The target, a UBP-type domain-containing protein from Astrocoeniina: MATGGLDAAGFVAVEPKRDCPHVQSLTSVSSLQVDLSKPCGTCSNVGENWLCLVCSSVFCSRYVNCHMVDHNSESGHPVVLSFSDVSVWCYGCDSYVASPLLQPIIKAAQLSKFGK

The starting design, an 87-residue minibinder: QPHHLHAGISEEEMEKYYDDVLAKHGGKLTKDQLSAAVAKLEEKYGPVVFLILFQQNAEYLIDEEGKVDREDVQRVIDVMYDRPIPP

Predicted starting complex, target first:
């Protein structure tokens, strides 16, 4: 069950998990390739994709064809990075995550997204 | 799962807020001024994912003079408000 306080407009505040054990278990994050133009490995989608931080596979979001959800179900790989906003999600913790360990991959994604 | 990535902050509110902040600082913000501007929003909304990601992405756009301008801030606002709900 998701938890959190409601604001005056009835929105649930979303704060990241900072102690995700699955992020702490990641290896070789700094060597992963980030290419915003890479298509979903199952369909032709470009743009609204996620990167698996365990195996580097790219799959589309649930708003397209749900292939990253399928990848999580089939592989158990729990941590993914969004090419839309550079957020990181953990399926195992059911939460957005933040960690200093993610800095190299976040910077690689920002370079691909913003071009600076 | 209920995700409120915008924390109830409208795009118009973000744009107006940063219009005012940038005007007070002559059209550009240093990293410290950007951090202070985000902290003001965190006082109202908490240290939510939306504001953390906004600051992280805006800091990436800081130029060689150590500053980010209103156009850079707008690029991040556009990215943050056009994105889908998480997986």
């Amino acid at each position: 069950m998701a938890t959190g306080g409601l604001d005056a407009a009835g929105f649930v505040a979303v704060e990241p998990k900072r102690d995700c054990p699955h992020v702490q278990s990641l290896t070789s994050v700094s060597s992963l390739q980030v290419d915003l133009s890479k298509p979903c490995g199952t369909c032709s989608n470009v743009g609204e994709n996620w990167l698996c931080l365990v195996c580097s596979s790219v799959f589309c979001s649930r708003y397209v064809n749900c292939h990253m959800v399928d990848h999580n179900s089939e592989s158990g790989h729990p941590v993914v990075l969004s090419f839309s906003d550079v957020s990181v999600w953990c399926y195992g913790c059911d939460s957005y995550v933040a960690s200093p360990l993610l800095q190299p991959i976040i910077k690689a994604a920002q370079l691909s997204k913003f071009g600076k | 799962q209920p995700h409120h990535l915008h924390a109830g902050i409208s795009e118009e509110e973000m744009e107006k807020y940063y219009d005012d902040v940038l005007a007070k600082h002559g059209g550009k913000l240093t990293k410290d001024q950007l951090s202070a501007a985000v902290a003001k929003l965190e006082e109202k909304y908490g240290p939510v994912v939306f504001l953390i990601l906004f600051q992280q992405n805006a800091e990436y756009l800081i130029d060689e003079e150590g500053k980010v301008d209103r156009e850079d801030v707008q690029r991040v606002i556009d990215v943050m408000y056009d994105r889908p709900i998480p997986p």

The binder's third helix lay across the target from the Val14–Pro16 loop to the helix bearing Gln110 and Phe114, which its fourth helix also reached. Its C-terminal tail ran past target Asp85 toward an aromatic patch comprising Trp50, Tyr63, Trp89, Tyr91 and Tyr96. All structures and binding effects described here were computed, not measured at the bench.

## Mutant 1: G8N

The starting design served as the first reference. Its loop residue Gly8 only grazed target Phe11. G8N was predicted to be neutral and was not kept. The asparagine brushed target Asp7 instead, probably too peripheral a contact to matter.

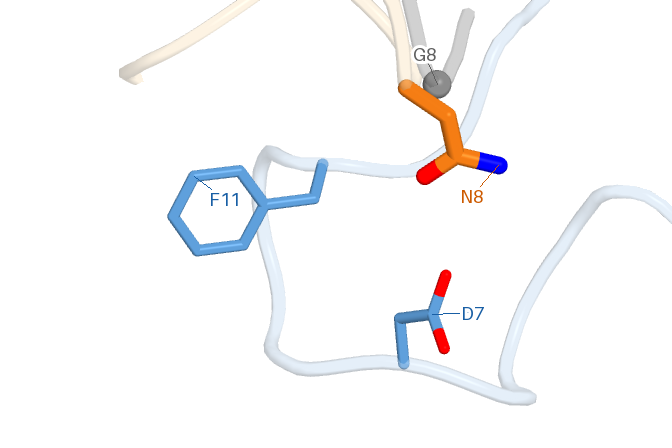
G8N near target Asp7 and Phe11, with the old side chain gray, the new one orange and target residues blue. Dashes in these pictures mark polar contacts in a single prediction; the description keeps to bonds found in a majority of the models.

## Mutant 2: I52D

Binder Ile52, in the third helix, rested against target Pro16. With aspartate there, predicted binding was sharply reduced. The complex could not be modelled reliably, but a charge is presumably costly to bury against a nonpolar proline ring.

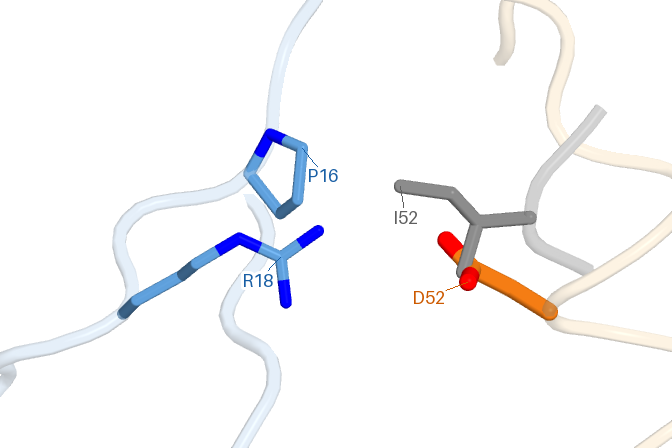
I52D laid onto the reference pose, with target Pro16 and Arg18.

## Mutant 3: Y60L

Further along that helix, binder Tyr60 lay against target Gln110, Leu111, Phe114 and Lys116 and hydrogen-bonded to the Leu111 backbone. Y60L was predicted to be strongly deleterious. No trustworthy binding mode emerged; leucine, though hydrophobic, probably lacked the reach and flat face needed to cover this surface.

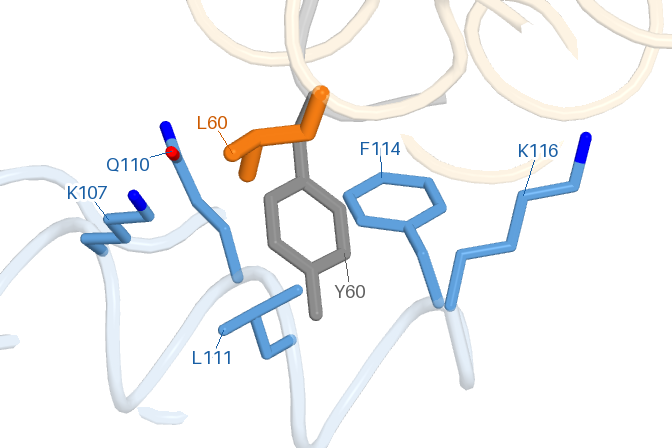
Y60L with target Lys107, Gln110, Leu111, Phe114 and Lys116.

## Mutant 4: V49M

Early in the third helix, binder Val49 made a backbone-to-backbone hydrogen bond with target Val14 and nestled among Val14, Glu15, Pro16 and Tyr96. Methionine was predicted to diminish binding severely. The binder's placement became uncertain, perhaps because a longer side chain fitted poorly where the backbones came so close.

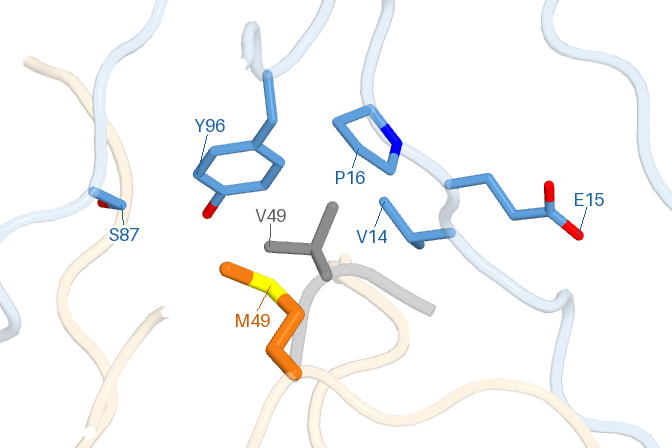
V49M laid onto the reference pose, with target Val14, Glu15, Pro16, Ser87 and Tyr96.

## Mutant 5: I52F

This mutation put phenylalanine in place of binder Ile52, the neighbor of target Pro16. Predicted binding was improved, and the mutant became the reference. Phe52 reached target Ala98, while binder Arg75 gained packing against target Phe114. Taken with the aspartate result, this suggested a nonpolar site with room for a larger group.

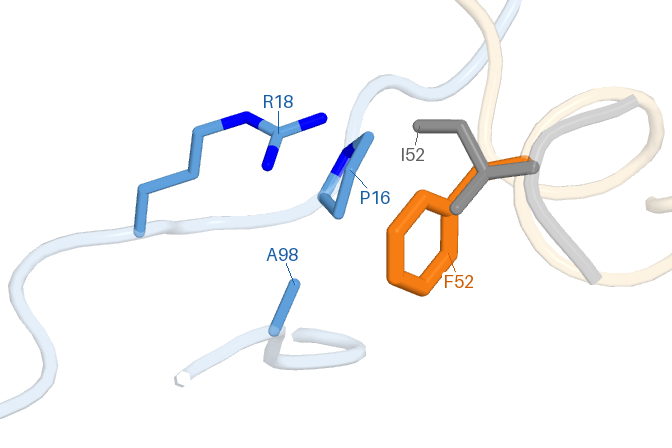
I52F with target Pro16, Arg18 and Ala98.

## Mutant 6: R83K

In the binder's tail, Arg83 formed a salt bridge with target Asp85. R83K left predicted binding essentially unchanged, and the reference stood. The lysine found no lasting partner, hinting that the bridge contributed little overall.

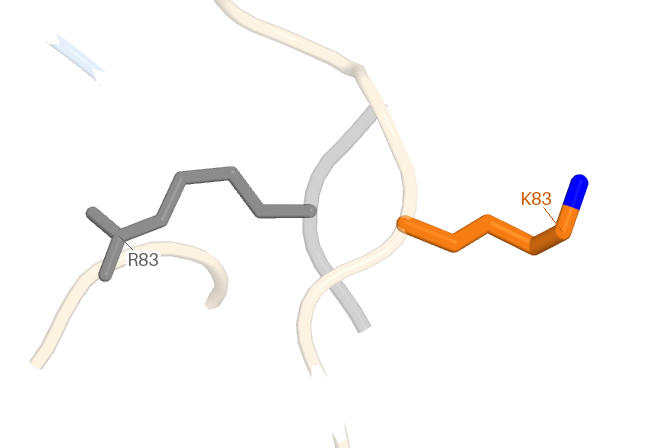
R83K with the reference binder laid onto the new pose and no target residue close enough to draw.

## Mutant 7: P86V

Binder Pro86, near the tail's end, leaned on target Tyr63 in the current reference. Valine was predicted to be neutral and was not adopted. It met the same tyrosine, so either small nonpolar residue apparently served in this arrangement of the tail.

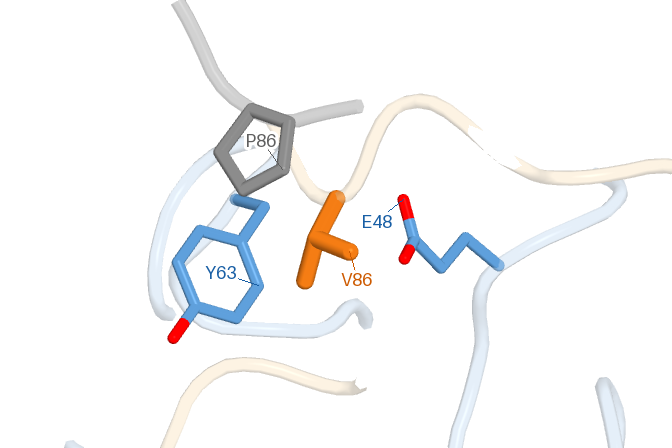
P86V with target Glu48 and Tyr63, the reference binder laid onto the new pose.

## Mutant 8: I85G

The adjacent binder residue, Ile85, made only glancing contact with target Tyr63. I85G was predicted to boost binding greatly, and it joined I52F in the reference.

Gly85 itself merely skimmed target Trp50, Tyr63 and Tyr96, but its neighbors gained contacts. Binder Arg83 hydrogen-bonded to target Tyr96, and binder Pro86 settled against target Trp89 and Tyr96. Glycine allows backbone angles that a β-branched isoleucine resists, which probably let the tail fit the aromatic patch more closely.

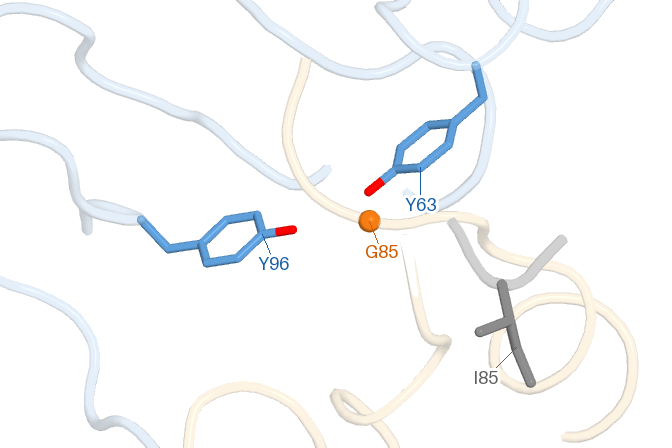
I85G with target Tyr63 and Tyr96, the previous binder laid onto the new pose.

## Mutant 9: Y60F

Y60F removed the hydroxyl from binder Tyr60, which by now hydrogen-bonded to the backbones of target Leu111 and Lys116. The predicted effect was neutral, and tyrosine stayed. Phe60 lost those bonds but kept the packing against target Gln110, Leu111, Phe114 and Lys116. Set beside Y60L, this pointed to the aromatic ring as the important feature.

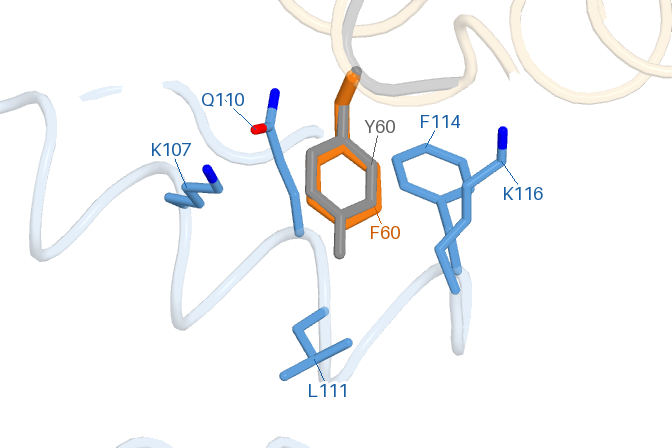
Y60F with target Lys107, Gln110, Leu111, Phe114 and Lys116.

## Mutant 10: G85S

Serine replaced binder Gly85, which lightly touched target Trp50, Tyr63 and Tyr96. Predicted binding was reduced. The pose shifted, bringing binder Gln1 onto target Trp50, Trp89 and Tyr91. Meanwhile binder Pro84 left target Tyr63, and binder Pro86 left target Trp89 and Tyr96. Even a small side chain seemed enough to unseat the tail.

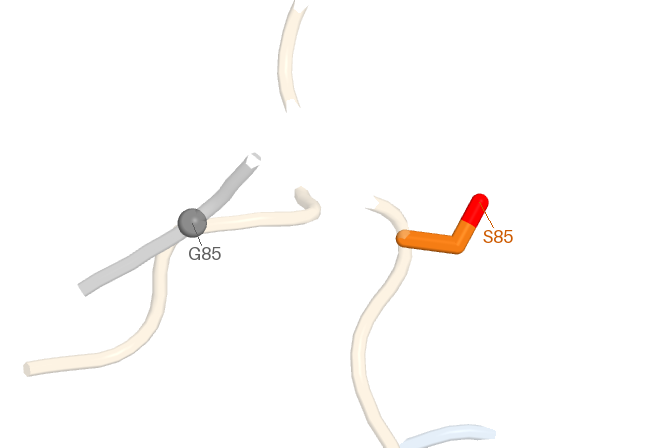
G85S with the reference binder laid onto the new pose and no target residue within drawing range.

## Mutant 11: L61I

Leu61, in the binder's third helix, contacted target Phe114 and Lys116. Its isomer isoleucine was predicted to be neutral and was not retained. Ile61 made no persistent contact. Binder Tyr60 gained target Lys107 but lost its bond to Leu111 and its packing against Lys116, so this edge of the interface appeared to tolerate rearrangement.

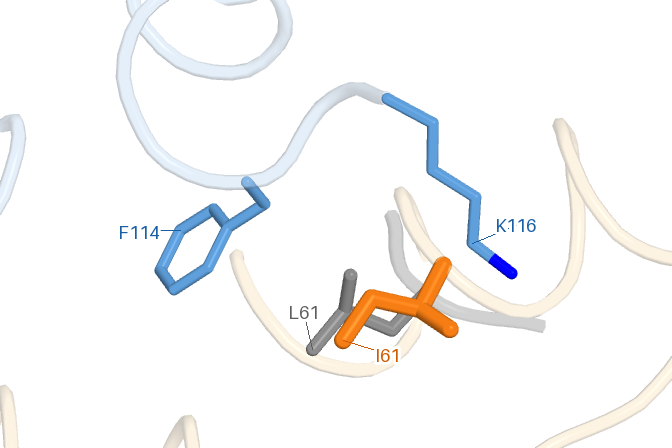
L61I with target Phe114 and Lys116.

## Mutant 12: G85F

G85F placed a ring where binder Gly85 skirted target Trp50, Tyr63 and Tyr96. The mutation was predicted to be highly deleterious. Phe85 only grazed Tyr63. Binder Arg83 and Pro86 lost their contacts with target Tyr96, and binder Pro87 lost its backbone hydrogen bond to target Arg62. Despite the aromatic surroundings, the position evidently called for smallness or flexibility.

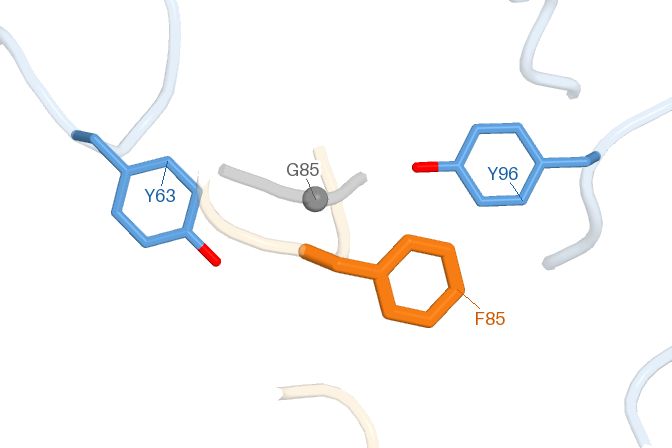
G85F with target Tyr63 and Tyr96.

## Mutant 13: R75K

From the fourth helix, binder Arg75 lay against target Phe114 and hydrogen-bonded to its backbone, close to the like charge of target Lys116. Predicted binding was about the same with lysine, so arginine remained. Lys75 had no stable target contact; the lost interactions may have been minor, or offset by reduced repulsion.

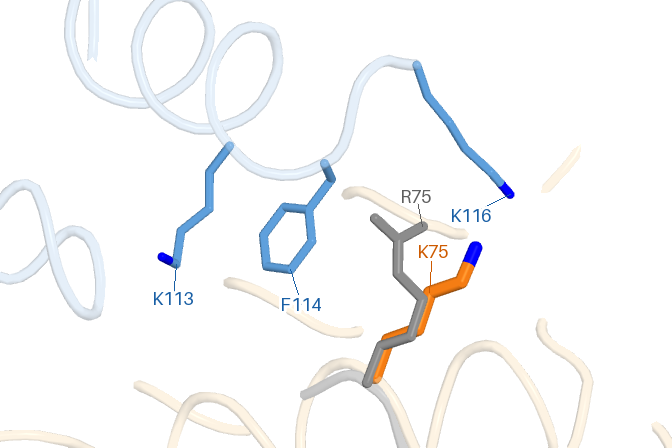
R75K with target Lys113, Phe114 and Lys116.

## Mutant 14: V49R

Arginine replaced binder Val49 between the target's Val14–Pro16 loop and Tyr96. This was predicted to diminish binding greatly. Arg49 kept the backbone bond and most of the packing, losing target Glu15, while binder Arg83 lost its bond to target Tyr96. Those changes hardly explained so large an effect, though methionine had likewise suggested that long side chains fit poorly here.

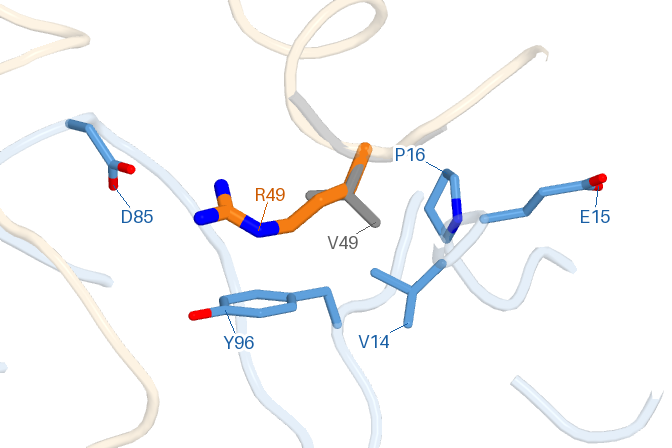
V49R with target Val14, Glu15, Pro16, Asp85 and Tyr96.

## Mutant 15: P86Y

Binder Pro86 now sat against target Trp89 and Tyr96, its backbone hydrogen-bonded to target Arg62. P86Y was predicted to be deleterious. The tyrosine lay against target Arg62 and Tyr63 instead, and binder Arg83 switched its salt bridge from target Asp85 to Glu48. New contacts from binder Val76 and Gly85 apparently did not make up for the proline's fit against the aromatic rings.

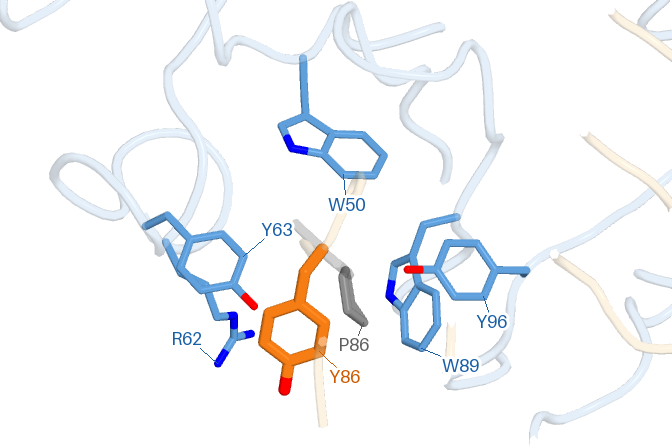
P86Y with target Trp50, Arg62, Tyr63, Trp89 and Tyr96.

## Mutant 16: R83A

Binder Arg83 packed and formed a salt bridge with target Asp85, and hydrogen-bonded to target Tyr96. Truncation to alanine was predicted to be beneficial and was carried forward. Ala83 retained only the packing against Asp85, so the contacts did not explain the gain. Since lysine had earlier matched arginine, ordering and desolvating either long, charged chain may have cost more than it returned.

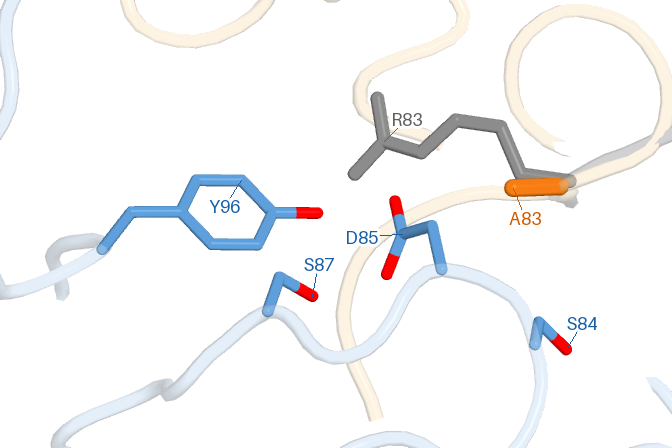
R83A with target Ser84, Asp85, Ser87 and Tyr96.

## The final design

The best design combined I52F, I85G and R83A, and its predicted binding was greatly improved over the start, with a confidently modelled interface.

Its sequence: QPHHLHAGISEEEMEKYYDDVLAKHGGKLTKDQLSAAVAKLEEKYGPVVFLFLFQQNAEYLIDEEGKVDREDVQRVIDVMYDAPGPP

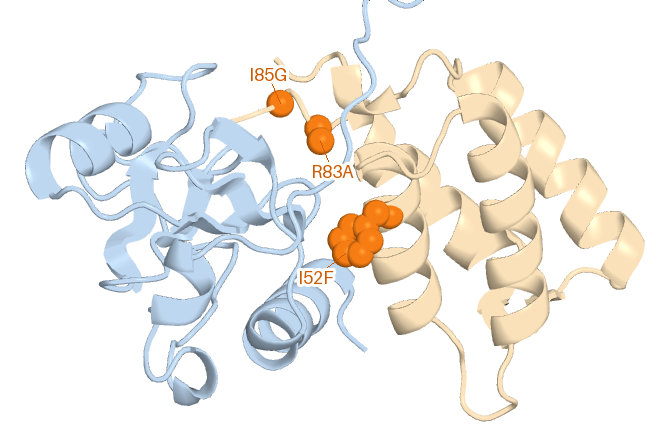
The final complex, with the target pale blue, the binder pale orange and the side chains that differ from the start as orange spheres.

## What the predictions favored

On the binder's third helix, the predictions favored a compact valine at 49 beside target Val14–Pro16, a large nonpolar residue at 52 against target Pro16 and Ala98, and an aromatic ring at 60 over target Leu111 and Phe114. In the tail, they favored alanine at 83 and glycine at 85, with binder Pro86 and the untested Pro84 and Pro87 lying on the target's aromatic patch. Conservative mutations at binder positions 61 and 75 made little difference.

The choices to avoid in the binder were long side chains at 49, aspartate at 52, loss of the ring at 60, a side chain at 85 and a bulky tyrosine at 86. Overall, the modelled target seemed to reward close nonpolar fit and a well-seated tail more than individual side-chain hydrogen bonds or salt bridges.